Reshaping a two-helix minibinder against a Post-SET domain-containing protein

The target was a Post-SET domain-containing protein from an Actinomycetes bacterium, possibly just one domain of it. All structures and outcomes here were computed, not measured.

Target sequence: MDAERERRIGLNESVLREVNERIEQAADSFGLGDQPLNLVCECGDPTCVAQITMTPSEYESLRAEPTHFAVAPGHEIADVEQVVERRKGYDVIRKHEGDPAGIARETDPRG

Starting binder, 65 residues: QSLEEAKKEFKKSFEDLIKEIRKAIKEYGDPELEEAWEKKEDFIKKFIDEHDEIFDEEIKKAEKR

Computed backbone of the complex, before any changes:
């Protein structure tokens, strides 16, 4: 039961991370420099349609830790993750060790 | 060296990603999640279309420099 919910949350987050990866890769391929990117919120709510903004430099810092995701402010799911940084327009969360962090590492697009 | 080719690759890469997401959600096997994801997929497609327009504008600026 709790493990199923953790998997559902992890699946949602990993999918949205993949979407953001493609956006950042495209901006890099076009030579757009460090212009802010409009990205999707990476939270575990399958109905979320929030958008977040960060520079490619901020995005690269985010992806350096596969257990970190960026979410719209207040969108963290406190029983599986914690906020580790608050920025203008988005929060960085870190998945709790155990199954939540394990799923994030297993689905790391940079792997 | 074609920005137009890079744009095509972005669109193709994203279309391939959408297919992979559908497969993963279907294999997960939760009908309520599948239904929620169909709506999220529509949002993501619109979101990517907006980026396509933004990228077109930025490419045009780069070509004029």
């Amino acid at each position: 039961m709790d493990a199923e919910r953790e998997r559902r949350i992890g699946l949602n987050e990993s999918v949205l991370r993949e979407v953001n990866e493609r956006i950042e890769q495209a901006a890099d391929s076009f030579g757009l420099g460090d212009q802010p990117l409009n990205l999707v919120c990476e939270c575990g709510d399958p109905t979320c349609v929030a958008q977040i903004t960060m520079t490619p430099s901020e995005y690269e810092s985010l992806r350096a830790e596969p257990t970190h995701f960026a979410v719209a402010p207040g969108h963290e799911i406190a029983d599986v993750e914690q906020v580790v940084e608050r920025r203008k327009g988005y929060d960085v969360i870190r998945k709790h060790e155990g199954d939540p962090a394990g799923i994030a590492r297993e689905t790391d697009p940079r792997g | 060296q074609s920005l137009e080719e890079a744009k095509k690759e972005f669109k193709k890469s994203f279309e391939d990603l959408i297919k992979e997401i559908r497969k993963a959600i279907k294999e997960y096997g939760d009908p309520e999640l599948e239904e929620a994801w169909e709506k999220k997929e529509d949002f993501i497609k619109k979101f990517i279309d907006e980026h396509d327009e933004i990228f077109d504008e930025e490419i045009k600026k780069a070509e004029k420099r």

The binder's first helix lay along a target helix, running from Phe30 at one end to Glu4 and Arg7 at the other. Its second helix came back over the target's Pro46 loop and the strand carrying Asn38 and Val40. A script chose the replacements, making each candidate from the running best.

The first candidate was L33Y, in the second helix, where leucine rested on the target's Arg8 and Pro46. With it, the modelled complex seemed about as tightly bound, and leucine stayed. Tyrosine added contact with the target's Leu11 and hydrogen bonds to Asn12, but binder Trp37 lost the target's Leu16, which may have offset the gain.

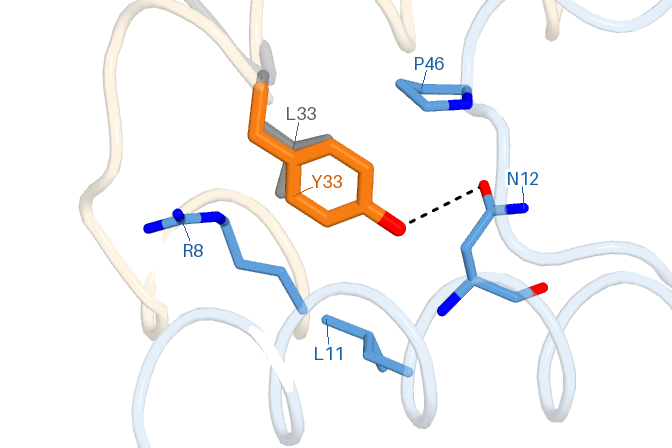
L33Y beside target Arg8, Leu11, Asn12 and Pro46, with the old side chain gray, the new one orange and target residues blue. In every panel, a dashed line is a polar contact in that particular model; a bond that most other predictions lack is treated as absent in the text.

F14Y changed a first-helix ring that lay against the target's Val19 and Arg22. Against the running best, it was predicted to make a poorer binder. Tyrosine found no lasting contact, perhaps because its hydroxyl suited this greasy spot badly.

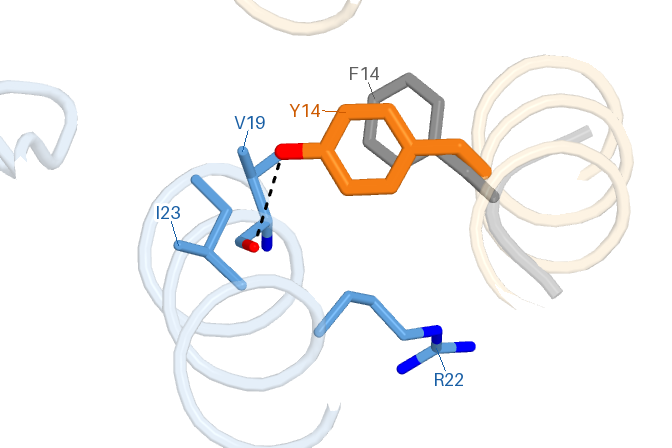
F14Y with target Val19, Arg22 and Ile23.

Next came F10Y, F47Y and E50Q. Phe10 touched the target's Ala26, Phe47 spanned its Ile23, Asn38, Leu39, Val40 and Gln51, and Glu50 had no regular partner. This candidate was computed to bind more weakly. Tyr10 kept Ala26, Gln50 stayed free, and Tyr47 added hydrogen bonds to Gln51 and the strand backbone. However, binder Phe43 lost the target's Val40 and binder Ile48 lost its Ile23, so the new bonds may have come at the expense of packing.

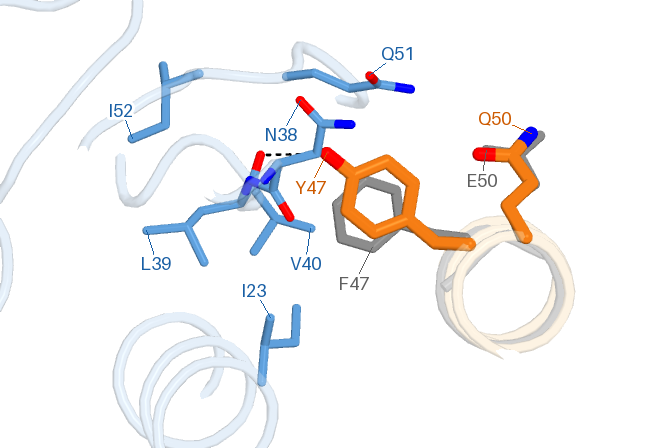
F47Y and E50Q near target Ile23, Asn38, Leu39, Val40 and Gln51.

Another candidate combined A6K, Y28E and I44L. Ala6 touched the target's Phe30 and Ile44 its Val19, while Tyr28 hydrogen-bonded to its Glu4 and leaned on Arg7, Arg8 and Leu11. The predicted complex seemed more tightly bound, and this became the running best. Lys6 lay across the target's Ser29 and Phe30 and bonded to the Ser29 backbone, Glu28 formed a salt bridge with Arg7, and Leu44 kept Val19. An acid plausibly suits that arginine-rich patch, though this candidate could not apportion the credit.

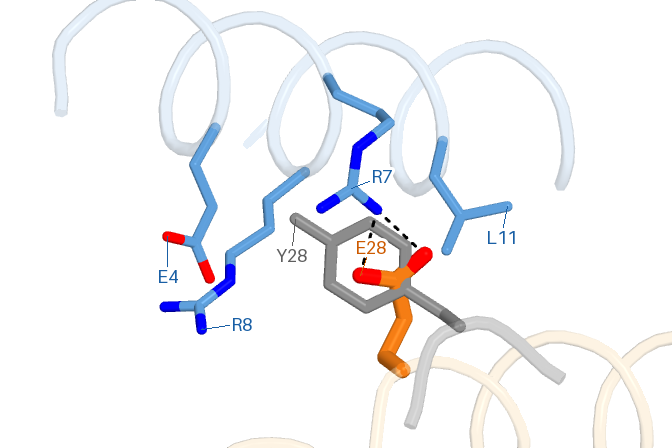
Y28E among target Glu4, Arg7, Arg8 and Leu11.

L17Q altered the middle of the first helix, where leucine nestled against the target's Glu18, Val19 and Arg22. It was predicted to leave a far poorer binder. The pose shifted: glutamine moved to the target's Val15, binder Lys6 lost its hold on Phe30, and binder Lys7 came near the like-charged Arg22. The nonpolar leucine had probably kept the helix in register.

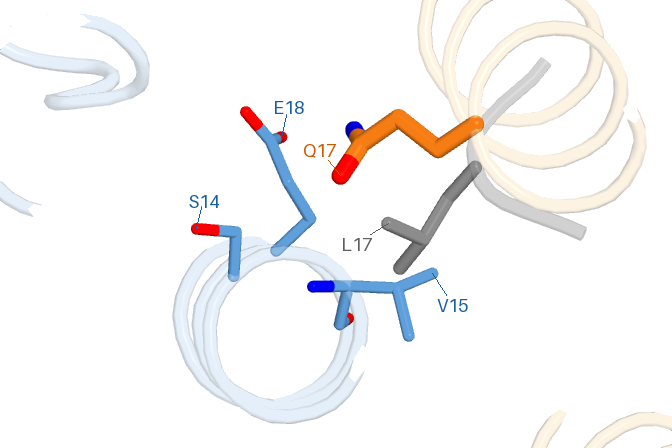
L17Q, with the binders overlaid, near target Ser14, Val15 and Glu18.

K6Y, I21F and K40L came together. Lys6 held the target's Ser29 and Phe30, Ile21 touched its Val15, and Lys40 hydrogen-bonded to the backbone of its Pro46 and Cys48. Computed binding was much weaker, and no reliable pose emerged. Leucine cannot donate lysine's side-chain hydrogen bonds and the rings add bulk, but the cause could not be singled out.

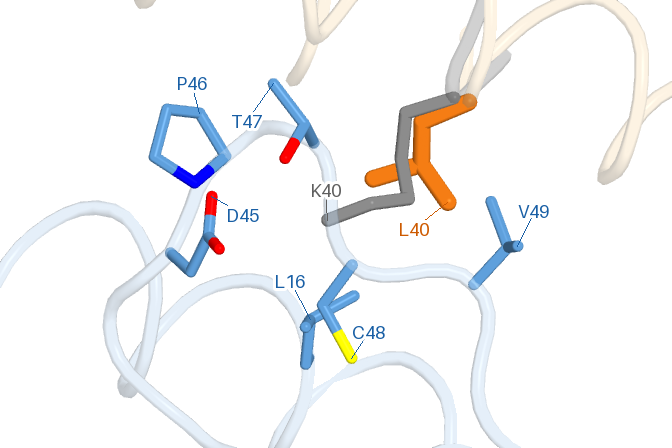
K40L, laid onto the earlier pose, beside the target loop from Asp45 to Val49.

Then came K7V, I25W and I54Y. Lys7 rested on the target's Phe30, while Ile25 only grazed its Leu11 and Ile54 its Asn38. The modelled complex seemed more loosely bound. Val7 kept Phe30, and Trp25 and Tyr54 hydrogen-bonded to the target's Asn12 and Gln35, respectively. Binder Asp30 lost its salt bridge to the target's Arg8 and binder Ala36 left Pro46, suggesting that added bulk had disturbed that end.

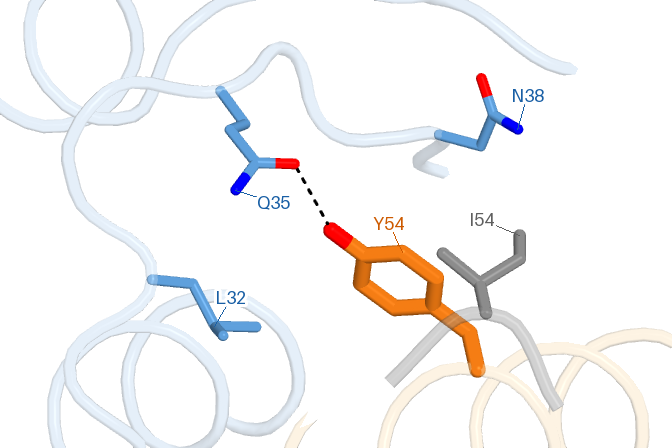
I54Y with target Leu32, Gln35 and Asn38.

E28H, F43M and F47Y replaced the acid paired with the target's Arg7, the ring on its Val40, Val49 and Gln51, and the neighbouring ring on Ile23 and the strands. The set was predicted to make a much poorer binder. His28 merely brushed the target's Glu4, Met43 kept only the valines, and Tyr47 held just Ile23 and Asn38. Losing the salt bridge and thinning the strand packing may both have mattered.

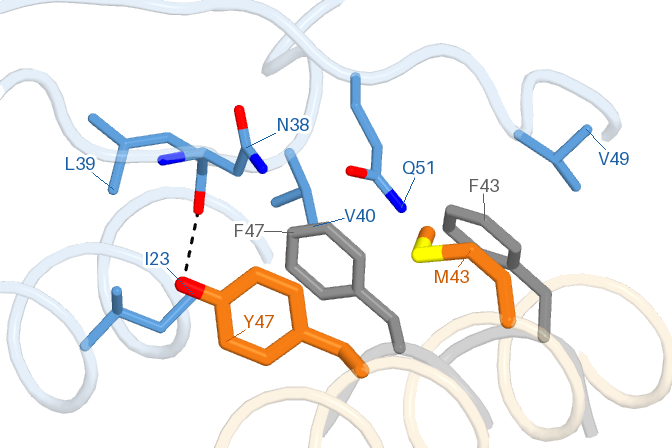
F47Y and F43M with target Ile23, Asn38, Val40, Val49 and Gln51.

The next candidate carried A24L, L44Y and F47H. Ala24 skimmed the target's Leu11, Leu44 touched its Val19, and Phe47 still covered Ile23 and the strands. Computed binding was weaker. Leu24 found no stable partner, Tyr44 moved to the target's Leu16 and Val40, and His47 bonded to Asn38 and Gln51 but left Ile23 and Val40. Binder Trp37 also lost its bond to the target's Asn12. Again, new polar contacts apparently failed to cover the losses.

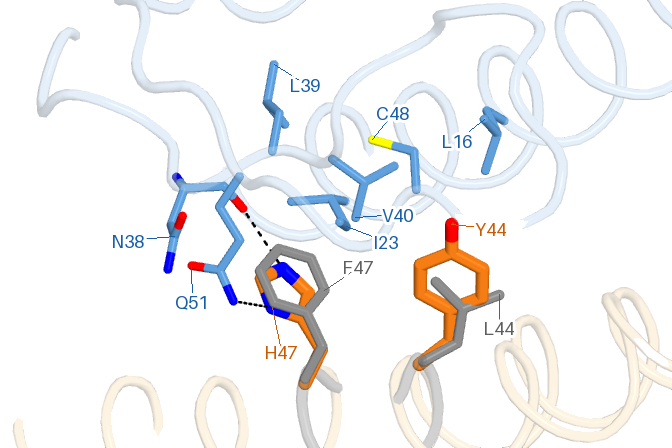
F47H and L44Y with target Leu16, Ile23, Asn38, Val40 and Gln51.

I59V trimmed a second-helix residue touching the target's Phe30. The predicted complex seemed about as tightly bound, and isoleucine stayed. Valine still reached Phe30, so the extra carbon was probably dispensable, although distant binder Trp37 lost the target's Asn12.

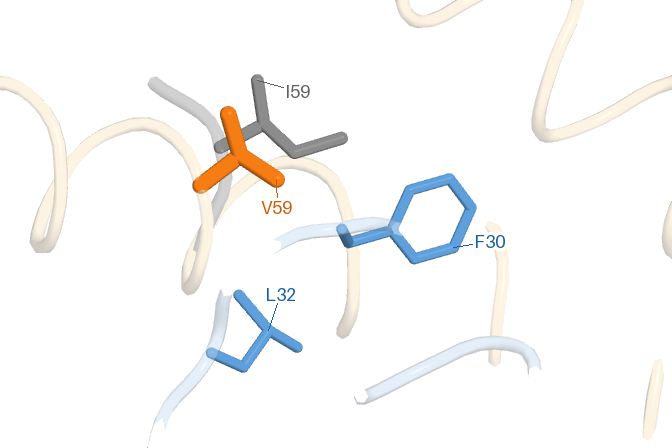
I59V beside target Phe30 and Leu32.

F55L replaced a ring set among the target's Ala26, Phe30 and Leu32. It was predicted to make a better binder and was carried forward. Leucine kept only Phe30, which binder Glu58 now touched too. The smaller side chain may have let the helix settle, though contacts alone hardly explain the gain.

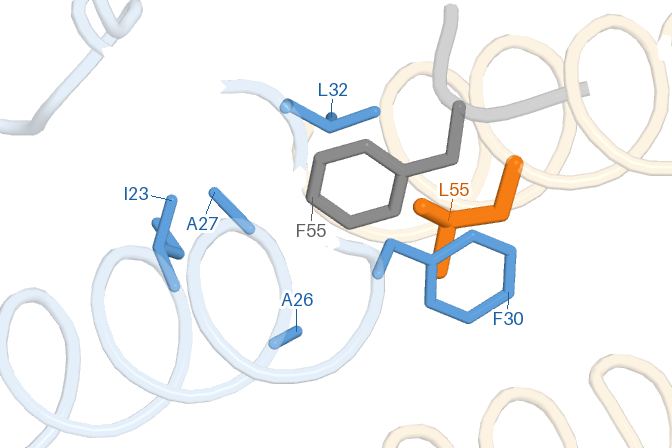
F55L with target Ile23, Ala26, Ala27, Phe30 and Leu32.

K6A restored the original alanine where lysine gripped the target's Ser29 and Phe30. This candidate was computed to bind more weakly. Alanine scarcely reached either residue, suggesting that lysine's length and backbone hydrogen bond had contributed to the earlier three-replacement gain.

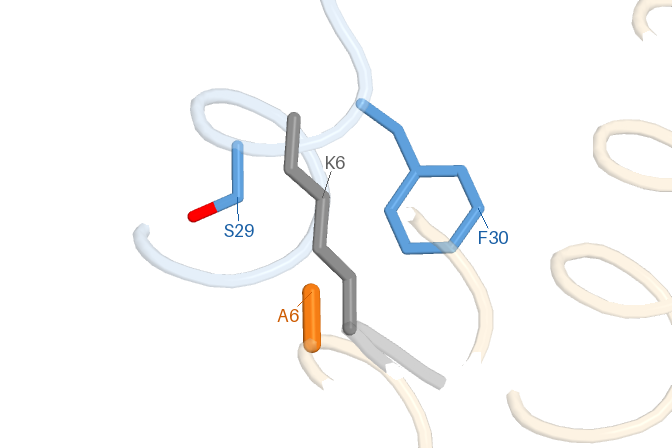
K6A next to target Ser29 and Phe30.

F47V shrank the ring spanning the target's Ile23, Asn38, Leu39, Val40 and Gln51. The modelled complex seemed more tightly bound, giving a new running best. Valine kept Val40 and Gln51, and binder Leu44 gained Val40, although binder Phe14 lost the target's Val19. A compact nonpolar group may have let its neighbours sit closer to the strand.

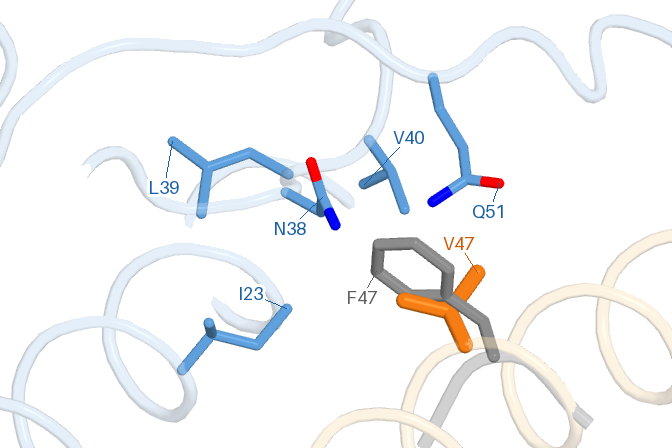
F47V with target Ile23, Asn38, Leu39, Val40 and Gln51.

A36I enlarged a residue resting on the target's Pro46. Predicted binding was essentially unchanged, and alanine stayed. Isoleucine also reached the target's Thr47, but binder Trp37 lost Leu16, possibly an even trade.

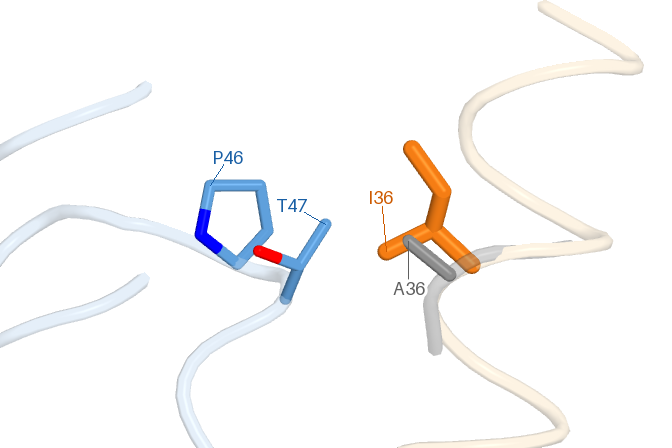
A36I beside target Pro46 and Thr47.

L3Y changed a leucine at the start of the first helix that touched the target's Phe30. This candidate was computed to bind far more weakly. Tyrosine still met Phe30, and binder Lys6 lost its packing against the target's Ser29, a small change that does not explain so large a drop.

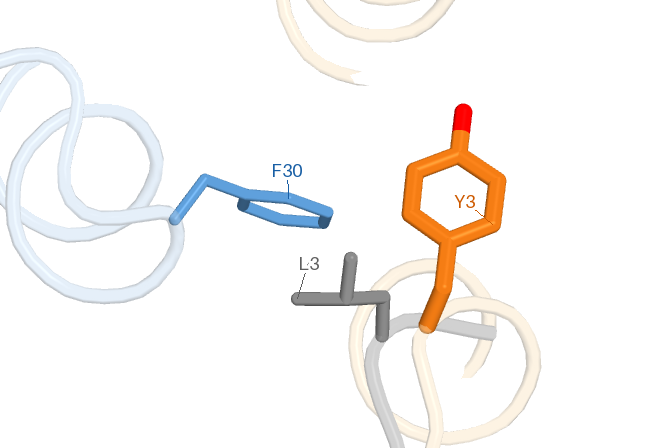
L3Y beside target Phe30.

V47L, I48E and H51Y changed the second helix where Val47 touched the target's Val40 and Gln51, Ile48 its Ile23, and His51 its Ile23 and Asn38. The predicted complex seemed about as tightly bound, so the set was not kept. Leu47 switched to Ile23, Glu48 lost contact, and Tyr51 retained Ile23 and the bond to the Asn38 backbone. Binder Phe14 gained the target's Val19 and Ile23 while binder Leu44 lost Val40, so gains and losses may have balanced.

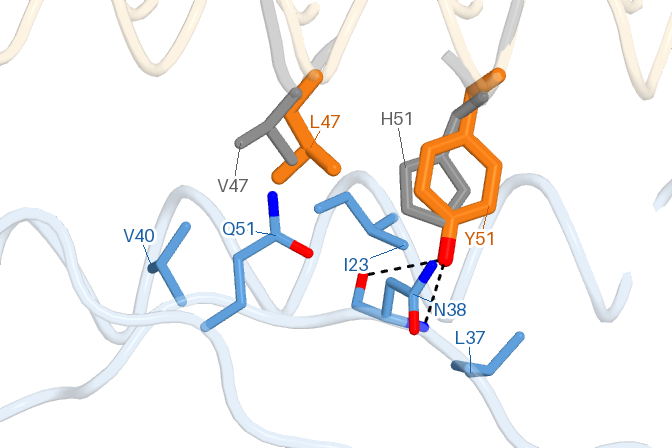
V47L and H51Y with target Ile23, Asn38, Val40 and Gln51.

The overall best carried A6K, Y28E, I44L, F47V and F55L. It was predicted to bind far better than the start, with a confidently modelled interface.

Final sequence: QSLEEKKKEFKKSFEDLIKEIRKAIKEEGDPELEEAWEKKEDFLKKVIDEHDEILDEEIKKAEKR

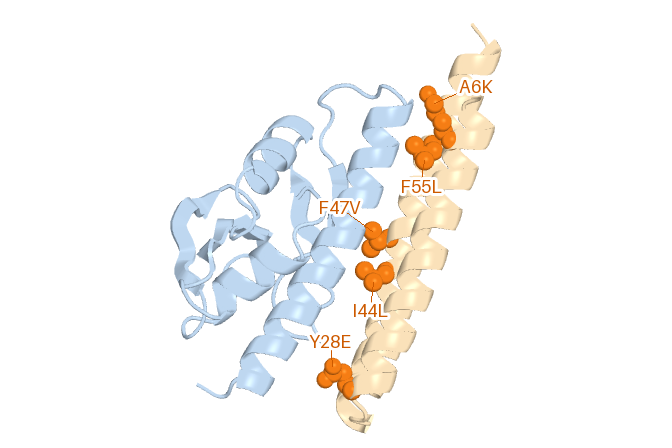
The whole final complex, target pale blue and binder pale orange, with side chains that differ from the start as orange spheres.

The predictions favor a nonpolar centre, with binder Leu17 against the target's Val19 and phenylalanine over tyrosine at binder position 14. Around the target's Phe30 they favor leucine at positions 3 and 55, isoleucine or valine at 59, and a lysine at 6 long enough to reach the Ser29 backbone. Over the target's Val40 and Gln51, they prefer a compact valine at binder position 47 to a ring.

The best model also set binder Glu28 and Asp30 against the target's Arg7 and Arg8, Trp37 on its Asn12, Val15 and Leu16, Lys40 on its loop backbone, and Phe43 and His51 on its strands, though none of these was changed alone. The predictions argue against a polar residue at 17, tyrosine at 3 or 14, and bulk added just to gain hydrogen bonds, which repeatedly came with lost contacts elsewhere.